# Antibody Fv variants against an ASCH domain-containing protein from Geodermatophilaceae

Target: MIVEIVTGADERPEARVVDVDDLGSLHLALGVVTDEEAAEALERSGLGRLQDAETAFLDVAALRAAAEPRATAGNWTTRWDEMIAGARAQGWLSDDGAKLQVHVESAAGA

Starting Fv, numbered sequentially along each chain: VH: QVQLVQSGAEVKKPGASVKVSCKASGYDFTDYNIHWVRQAPGQGLEWMGRIQPLNANTKYAPRLQDRVTMTRDTSTSTVYMELSSLRSEDTAVYYCARKEGVKGLDYWGQGTTVTVSS VL: DVVMTQSPLSLPVTLGQPASISCKSSQSLVDDNGDTYLHWFQQRPGQSPRRLIYKVSNRASGVPDRFSGSGSGTDFTLKISRVEAEDVGVYYCMQNSSSTSTFGQGTRLEIK

Predicted structure:
């Protein structure tokens, strides 16, 4: 699962959730956009906030709402719960479980 | 209205510890990282480290990493900076500041004067 | 450990004249996306610092347009097109494109 920031046809950057059935690699992927454009798009979508060049905070409920209707894997809910439990064990999840730290990957490094 | 309000001035002996508080209001406390910056008398700004209120994760300046500890309490929207094994060189004004994502430090506390003298 | 070096350290300026402050980093501040995390702060006498410029050239809200930032890589400049009495204070550059952040030594701007 990837939260992806890409420039749309009208040059307005947009956040979207892709690869929703792959729950082993959750991160934010920056397309050909500036960090300011990415931060605006991410906040506008309600999916999260960009904290620095390497770190974003995602809203767990918003991410699930964007991804779950598009899921096709039969065990998706179990794997979602496992992903969240793993994030908590690694110290990436907020105490109340509402927010999640993820790594940011740039298009230049992809 | 975003505010960062710090605890009052402190006077310490060498070898003691100090713990400064920074209470945040007017925004979602877990959405923004908090940085600590100090300024010795007549000197420039020195970055000490930062804490992520979201998960309590920290990064410290290498020169201070053995003596500084940053914590937070989400129920009171408060971050803390503790500096141990105080020396006279630690005499400074200590600031907390909020980081606005990639746009640097947008709101600063009023500062806390810490004086270390024998 | 990124060292930030400012020059001059003291800058006496006549009212209405331009001012220029240099900041140099010991290594490139450009990240993998081509973004540069170099910020400028102003500290007026007796006050906490305030943000002036973020990411090299972007003015913070409420900052007059006589302030501008430029530069790339390791060399950065803060300019004031026409110095006003309220501009008295110390100006700091800061980097945060590494695992830590560091400030320059500061440049004290005075009206002569």
């Amino acid at each position: 699962m990837i939260v992806e920031i890409v420039t749309g046809a009208d040059e307005r950057p947009e956040a979207r959730v892709v690869d929703v059935d792959d729950l082993g690699s959750l991160h934010l992927a920056l397309g050909v956009v500036t960090d300011e454009e990415a931060a605006e798009a991410l906040e506008r979508s309600g999916l999260g906030r960009l904290q620095d060049a390497e770190t974003a905070f995602l809203d767990v409920a918003a991410l699930r709402a964007a991804a779950e209707p598009r899921a096709t894997a039969g065990n998706w809910t179990t794997r979602w719960d496992e992903m969240i439990a793993g994030a908590r064990a690694q110290g990436w999840l907020s105490d109340d479980g509402a927010k999640l730290q993820v790594h940011v990957e740039s298009a230049a490094g992809a | 209205q975003v505010q960062l309000v710090q605890s009052g001035a402190e006077v310490k002996k060498p070898g003691a510890s100090v713990k400064v508080s920074c209470k945040a209001s007017g925004y979602d406390f877990t959405d923004y990282n908090i940085h600590w910056v100090r300024q010795a008398p007549g000197q420039g700004l020195e970055w000490m480290g930062r804490i992520q209120p979201l998960n309590a994760n920290t990064k410290y300046a290498p020169r201070l990493q053995d003596r500084v500890t940053m914590t937070r309490d989400t129920s009171t929207s408060t971050v803390y900076m503790e500096l141990s094994s105080l020396r006279s060189e630690d005499t400074a004004v200590y600031y907390c500041a909020r980081k606005e994502g990639v746009k640097g430090l947008d709101y600063w506390g009023q500062g806390t004067t810490v004086t270390v003298s024998s | 450990d990124v060292v930030m070096t400012q020059s001059p350290l003291s800058l006496p300026v006549t009212l209405g004249q331009p001012a220029s402050i240099s900041c140099k980093s010991s290594q490139s501040l450009v990240d993998d996306n081509g973004d540069t995390y170099l910020h400028w702060f102003q500290q007026r006498p007796g006050q906490s610092p305030r943000r002036l410029i973020y990411k090299v050239s972007n003015r913070a809200s409420g900052v007059p347009d006589r302030f501008s930032g430029s530069g790339s890589g390791t060399d950065f400049t803060l300019k004031i097109s026409r110095v006003e009495a309220e501009d008295v204070g110390v100006y700091y550059c800061m980097q945060n494109s590494s695992s830590t952040s560091t400030f320059g030594q500061g440049t004290r701007l005075e009206i002569k």

Every structure and every effect on binding here is a computational prediction, not a measurement.

## CDR-H2 and CDR-L1

Step 1 swaps heavy-chain Gln52 to Val, and predicted binding is severely impaired. In CDR-H2, the glutamine rests against target Phe57 and hydrogen-bonds to target Gln101. Valine keeps the packing but has no polar group for the bond, which probably accounts for the loss. Gln52 stays.

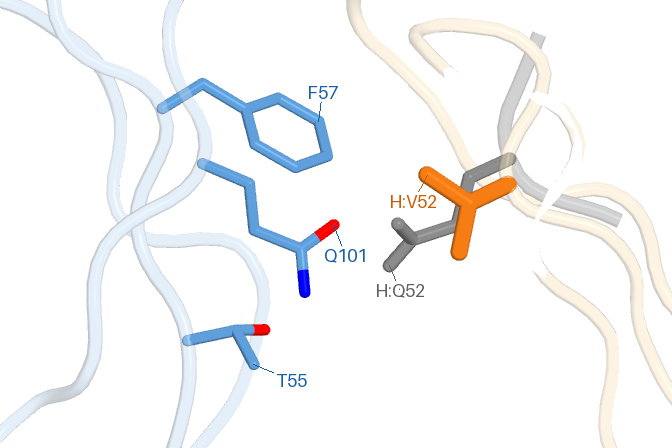
Heavy-chain Gln52 to Val near target Phe57 and Gln101, with the old side chain gray, the new one orange and target residues blue. Only one of the repeated predictions is pictured each time, with dashes for its possible hydrogen bonds; the text follows the consensus of the predictions, so the two can differ.

Step 2 swaps light-chain Asn33 to Gln; computed affinity roughly matches the best design so far. In CDR-L1, asparagine hydrogen-bonds to target Asp35 and Ser106. The longer glutamine instead bonds to the backbone of target Gly31 and Ala107 and lies against Leu30 and Ser106. This looks like an even trade, and the swap is not kept.

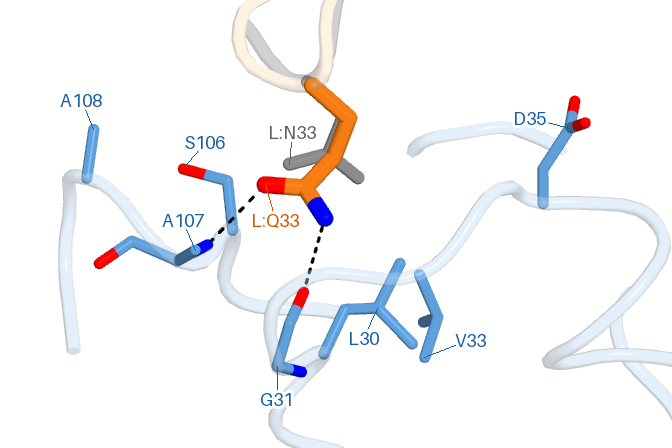
Light-chain Asn33 to Gln among target Leu30, Gly31, Asp35, Ser106 and Ala107.

Step 3 combines heavy-chain Asn57 to Gln with light-chain Asn33 to Arg and Asp35 to Asn. Against the best design so far, the variant is predicted to bind tighter. Heavy-chain Gln57 turns a glancing contact into a hydrogen bond to the target Gly91 backbone and packing against Trp92. Light-chain Arg33 forms a salt bridge with target Asp35, while light-chain Asn35 replaces a like-charge approach to that acid with a hydrogen bond.

Elsewhere, heavy-chain Tyr32 gains a bond to target Arg49, and light-chain Ser98 gains one to target Glu54. Longer reach and better charge matching may both help, but no swap is isolated. All three carry forward.

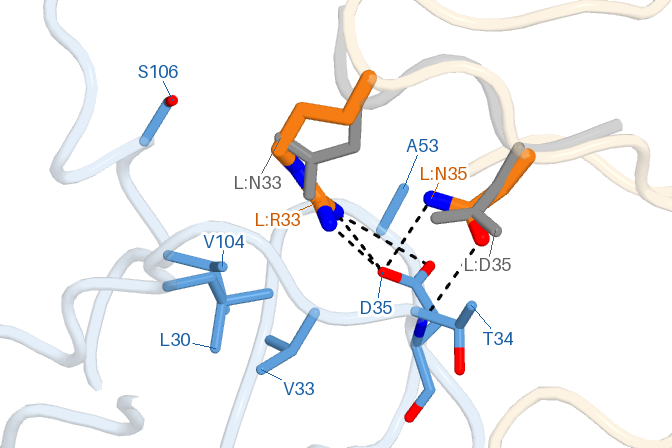
Light-chain Asn33 to Arg and Asp35 to Asn around target Asp35 and Ser106.

## The loops around target Asp35, Gln51 and Lys99

Step 4, heavy-chain Asp31 to Glu and Gly104 to Ser with light-chain Arg33 to Lys, is one to drop: it is expected to bind far worse. Heavy-chain Asp31 and light-chain Arg33 form salt bridges with target Lys99 and Asp35, respectively, while the glycine has no stable contact. Although charge is conserved, the variant cannot be placed reliably on the target, so there are no new contacts to explain the loss.

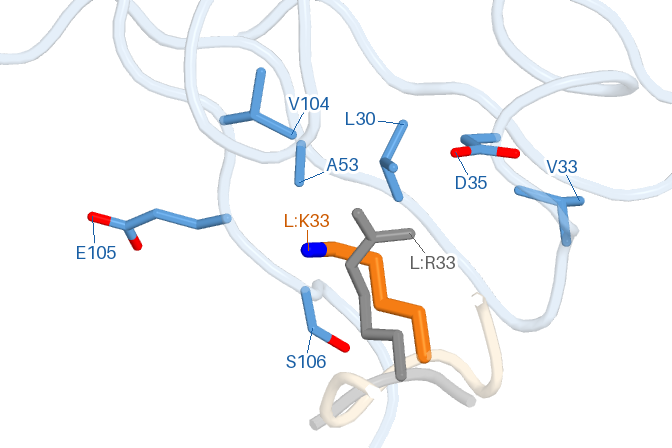
Light-chain Arg33 to Lys, shown with target Leu30, Asp35 and Ser106.

In step 5, under heavy-chain Gln57 to Lys and Gly101 to Thr plus light-chain Arg33 to Lys, modelled binding is greatly impaired. Both lysines touch the target, but heavy-chain Lys57 loses the bond to the target Gly91 backbone and light-chain Lys33 loses the bridge to target Asp35. Heavy-chain Thr101 adds packing against target Leu50 and Gln51, yet heavy-chain Asp28, Thr30 and Asp31 all lose their polar links to target Lys99. Lys33 is common to steps 4 and 5, which makes it a suspect without proving it responsible. Nothing is kept.

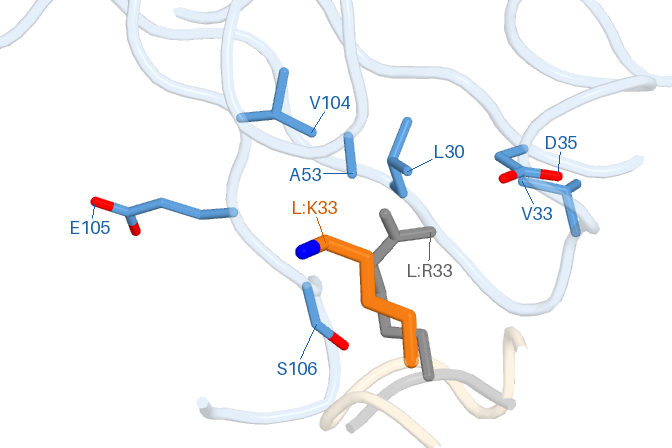
Light-chain Arg33 to Lys beside target Leu30, Asp35 and Ser106.

Step 6 swaps heavy-chain Asp28 to Glu, Gln57 to Tyr and Lys99 to Gln; predicted affinity falls far below the best design so far. The old residues supply, in order, a salt bridge to target Lys99 and hydrogen bonds to the backbones of target Gly91 and Gln51. The variant has no trustworthy docked structure, so the cause remains open and the swaps are discarded.

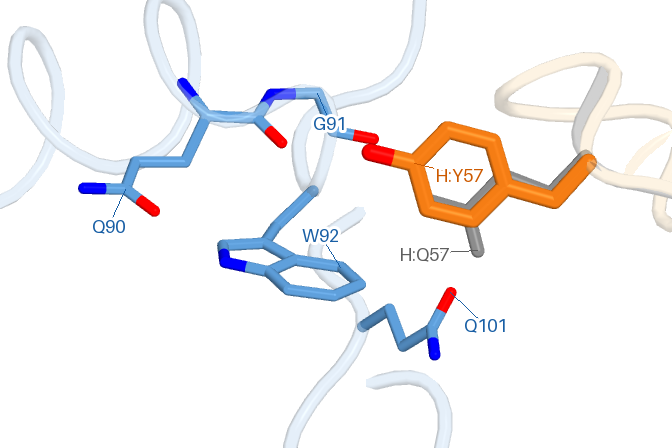
Heavy-chain Gln57 to Tyr near target Gly91 and Trp92, with the variant laid onto the earlier design's pose.

Step 7 sets heavy-chain Asp28 to Thr, Leu54 to Glu and Gly101 to Asn against the best design so far, and the two are predicted to bind about equally. Thr28 gives up its bridge to target Lys99, and heavy-chain Thr30 and Asp31 lose their links there too. However, heavy-chain Glu54 keeps leucine's packing partners, and both it and Asp31 bridge to target Arg49. Asn101 only grazes the target. Pairing acids with another basic residue seems to compensate, but with no gain the swaps are set aside.

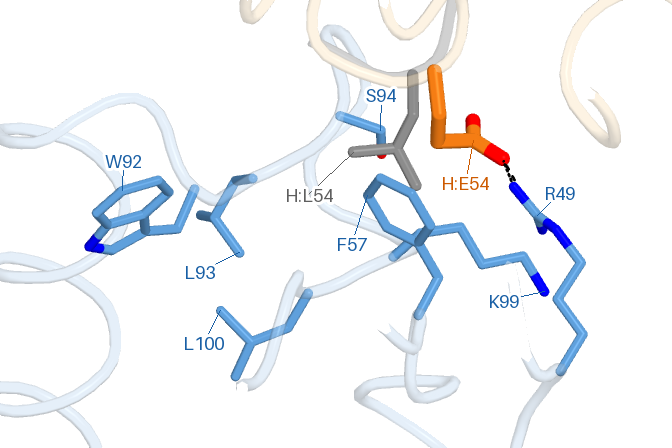
Heavy-chain Leu54 to Glu among target Arg49, Phe57, Ser94 and Lys99.

Step 8, light-chain Tyr37 to Trp, is dropped, with far worse computed binding. The tyrosine hydroxyl hydrogen-bonds to target Asp35, whereas tryptophan only lies against target Asp35 and Ala53. The bonds from heavy-chain Lys99 to target Gln51 and from light-chain Ser98 to target Glu54 also vanish, suggesting that the larger ring disturbs the surrounding fit.

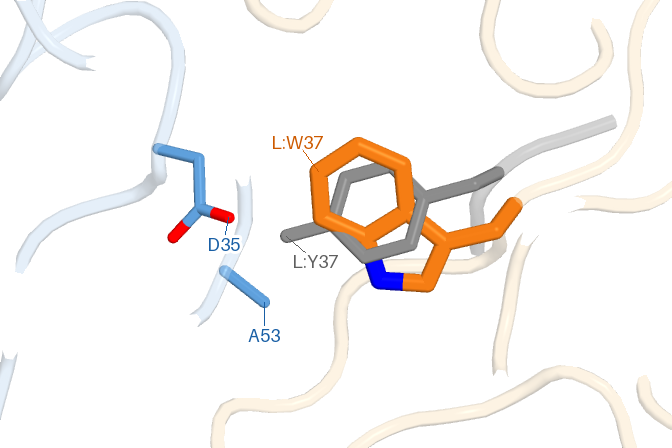
Light-chain Tyr37 to Trp beside target Asp35 and Ala53.

In step 9, under heavy-chain Leu54 to Glu, Lys99 to Gln and Val102 to Ile, predicted binding is sharply impaired. Glu54 keeps its packing but makes no bridge to target Arg49 this time. In CDR-H3, Gln99 loses the bond to the target Gln51 backbone, and Ile102 shifts from target Leu50 and Asp52 toward Glu36 and Ala53. Heavy-chain Asp28 and Thr30 also release target Lys99. Removing a positive charge near target Asp52 is a plausible cost, though the swaps cannot be separated. None carries forward.

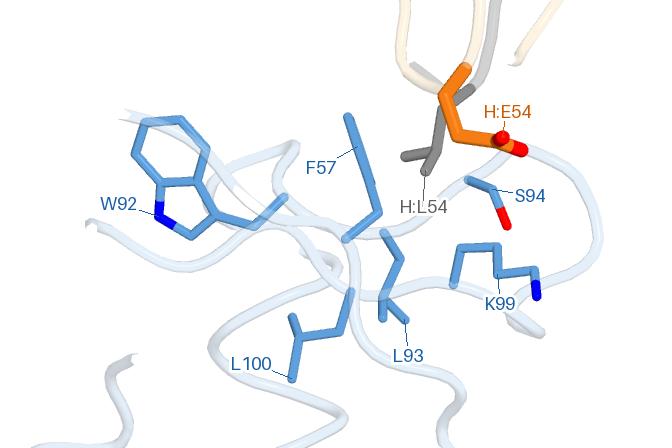
Heavy-chain Leu54 to Glu with target Phe57, Ser94 and Lys99.

Step 10 swaps heavy-chain Gln57 to Val and light-chain Asn35 to Lys and Lys55 to His; modelled affinity decreases steeply. The short, nonpolar valine loses the bond to target Gly91 and the packing against Trp92. Light-chain Lys35 gives up the hydrogen bonds to target Asp35 and rests on target Thr34, so an opposite charge does not guarantee a salt bridge. Light-chain position 55 is marginal with either residue. The variant is dropped.

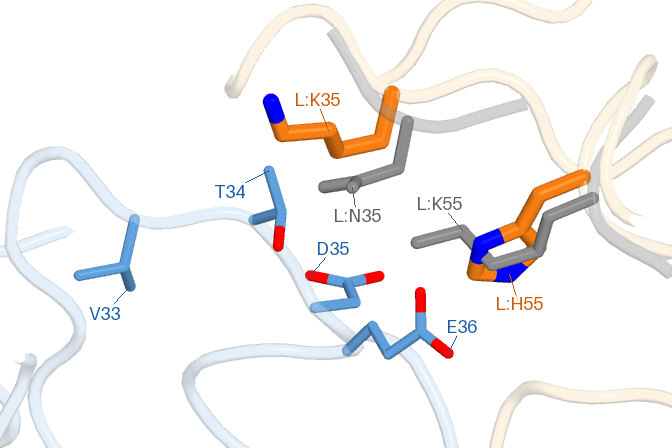
Light-chain Asn35 to Lys and Lys55 to His near target Thr34, Asp35 and Glu36.

## CDR-L3 and CDR-H2

Step 11 compares light-chain Ser98 to Trp with the best design so far: the variant is predicted to bind more weakly. This CDR-L3 serine touches and hydrogen-bonds to target Glu54, while tryptophan finds no lasting contact. The bulky ring apparently offers nothing in return, and it is not kept.

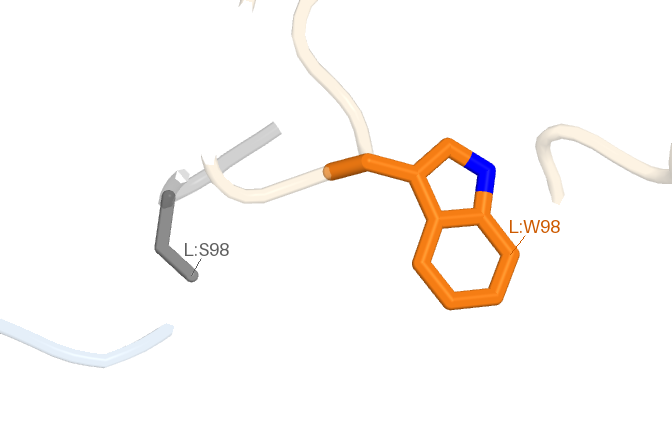
Light-chain Ser98 to Trp, with the old binder laid onto the new pose and no target residue near enough to draw.

Step 12, heavy-chain Asn55 to Leu, is rejected; it is computed to bind far worse. The asparagine amide hydrogen-bonds to the target Gly91 backbone and to Gln101. Leucine nestles against target Phe57, Trp92, Ser94 and Gln101 but can make neither bond. Nearby contacts rearrange: heavy-chain Gln57 switches from target Gly91 to Gln101, and heavy-chain Asp28 and Thr30 let go of target Lys99. Hydrophobic contact seems a poor substitute for directional bonds here.

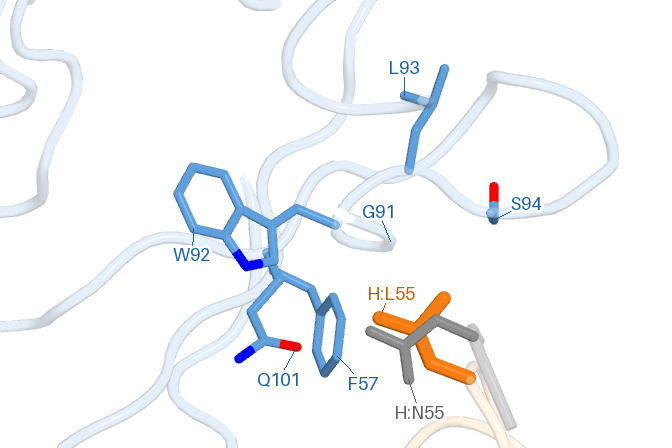
Heavy-chain Asn55 to Leu among target Phe57, Gly91, Trp92 and Gln101.

In step 13, under light-chain Ser98 to Pro, predicted binding is improved. Proline loses the hydrogen bond to target Glu54 but sits against both Asp52 and Glu54, and light-chain Arg33 gains a bond to the target Ala53 backbone. Taken with step 11, this suggests that a compact fit matters more than the hydroxyl. Proline may also stiffen the loop. The swap carries forward.

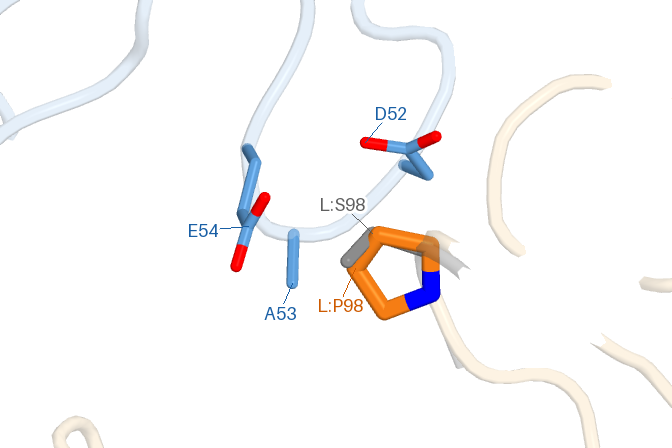
Light-chain Ser98 to Pro beside target Asp52, Ala53 and Glu54.

## CDR-H3 and the surrounding loops

Step 14 swaps heavy-chain Leu54 to Phe, Val102 to Tyr and Lys103 to Tyr; expected affinity is far below the best design so far. Phe54 spreads onto target Trp92, Leu93, Leu100 and Gln101. Tyr102 adds hydrogen bonds to target Asp35 and the backbones of Asp52 and Ala53, and Tyr103 leans on target Glu36. Meanwhile, heavy-chain Tyr32, Gln52 and Gln57 lose interactions with target Arg49, Phe57 and Gly91, respectively. The larger rings may win their contacts by displacing more useful ones. All three are discarded.

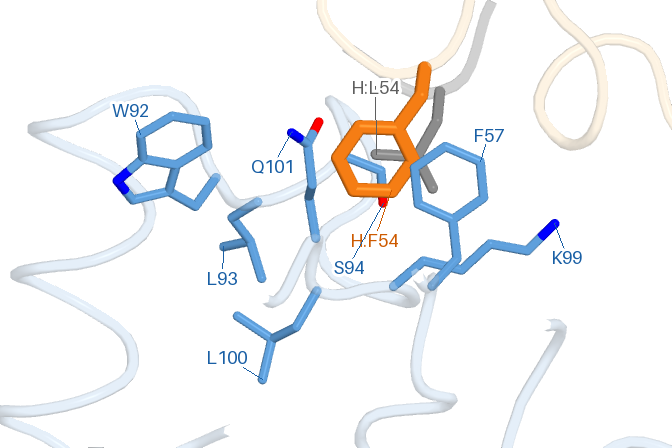
Heavy-chain Leu54 to Phe among target Phe57, Trp92, Leu93 and Gln101.

Step 15 combines heavy-chain Val102 to Ile with light-chain Asp31 to Asn and Asn35 to Asp. Against the best design so far, it is modelled to bind tighter. Ile102 reaches target Glu36 and, unlike in step 9, keeps all of valine's partners: target Asp35, Leu50 and Asp52. Light-chain Asn31 makes only slight contact but removes a negative charge near this acidic patch.

Light-chain Asp35 keeps the bond to the target Asp35 backbone while restoring the like-charge approach, perhaps more tolerable with its neighbour neutralized. No single swap can take the credit, and all three carry forward.

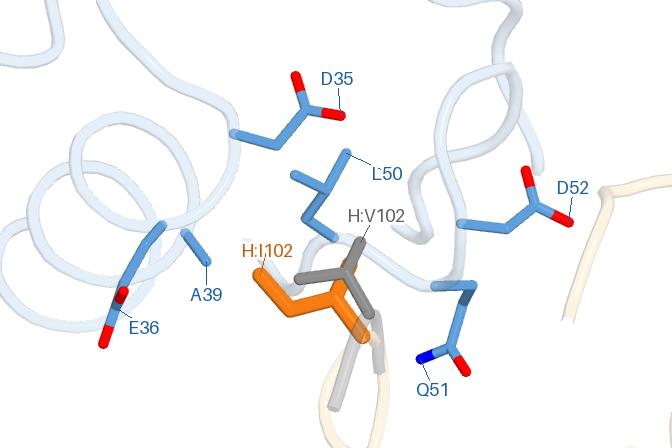
Heavy-chain Val102 to Ile among target Asp35, Glu36, Leu50 and Asp52.

Step 16, heavy-chain Asp31 to Thr and Lys99 to Glu with light-chain Asp32 to Leu, is a drop, with far worse predicted binding. Thr31 touches target Lys99 but cannot form aspartate's salt bridge, and heavy-chain Asp28 and Thr30 lose their links to it too. Glu99 loses the bond to the target Gln51 backbone and brings negative charge toward an acidic region. Light-chain position 32 has no stable contact either way, so the heavy-chain swaps are the likelier causes.

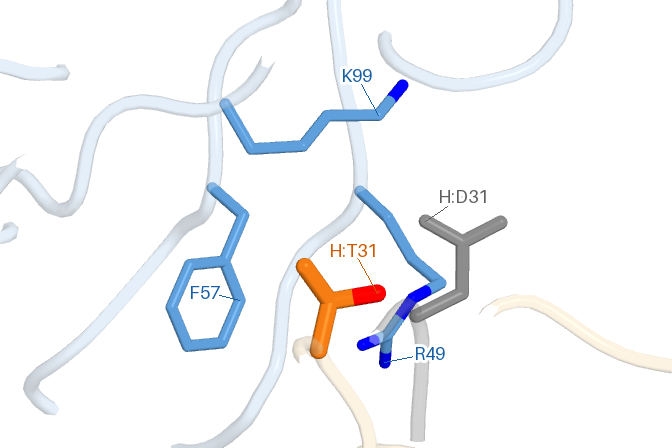
Heavy-chain Asp31 to Thr near target Arg49, Phe57 and Lys99.

In step 17, under light-chain Asn31 to Pro, computed binding is roughly preserved. Asparagine only brushes target Asp35 and Ala53, and proline makes no consistent contact. There is probably little to lose between two uncharged residues at the rim. Asn31 stays.

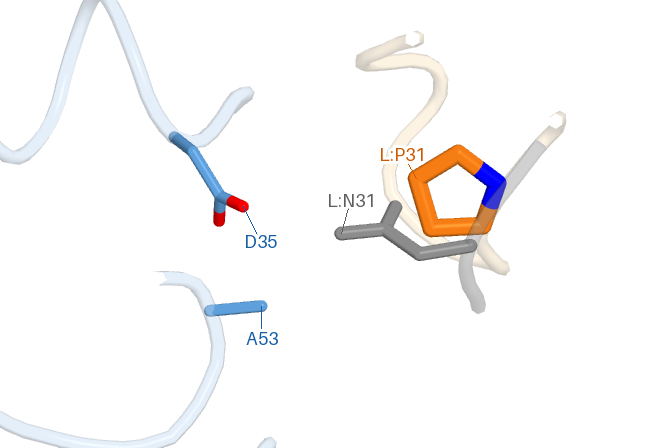
Light-chain Asn31 to Pro near target Asp35 and Ala53.

## The whole interface

The best design overall comes from step 15 and is predicted to bind far better than the start, with a confidently modelled interface. It differs by heavy-chain Gln57 and Ile102 and light-chain Asn31, Arg33 and Pro98.

Final Fv: VH: QVQLVQSGAEVKKPGASVKVSCKASGYDFTDYNIHWVRQAPGQGLEWMGRIQPLNAQTKYAPRLQDRVTMTRDTSTSTVYMELSSLRSEDTAVYYCARKEGIKGLDYWGQGTTVTVSS VL: DVVMTQSPLSLPVTLGQPASISCKSSQSLVNDRGDTYLHWFQQRPGQSPRRLIYKVSNRASGVPDRFSGSGSGTDFTLKISRVEAEDVGVYYCMQNSPSTSTFGQGTRLEIK

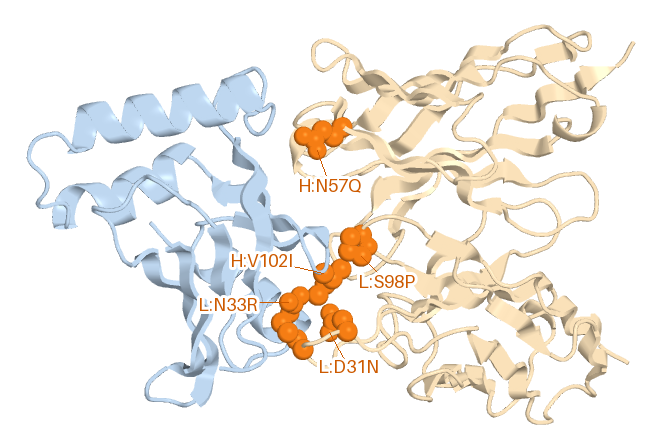
The final complex, with the target pale blue, the binder pale orange and side chains that differ from the start as orange spheres.

On the heavy chain, the predictions favor acidic and polar residues at 28, 30 and 31 facing target Lys99, although pairing acids with target Arg49 may substitute. They favor amides at 52, 55 and 57 to hydrogen-bond with target Gln101 and the Gly91 backbone. Heavy-chain Lys99 bonds to the target Gln51 backbone, and medium-sized aliphatic residues at 54 and 102 supply packing.

On the light chain, they favor Arg33 and Tyr37 to engage target Asp35, a compact proline at 98 against target Asp52 and Glu54, and possibly a neutral residue at 31.

The clearest things to avoid, each shown by a single swap, are nonpolar replacements for heavy-chain Gln52 or Asn55 and tryptophan at light-chain 37 or 98. Combined swaps also argue, less firmly, against removing heavy-chain Lys99, putting lysine at light-chain 33 or 35, or crowding the heavy-chain loops with aromatics. Extra packing appears to help only when most of the surrounding polar network survives.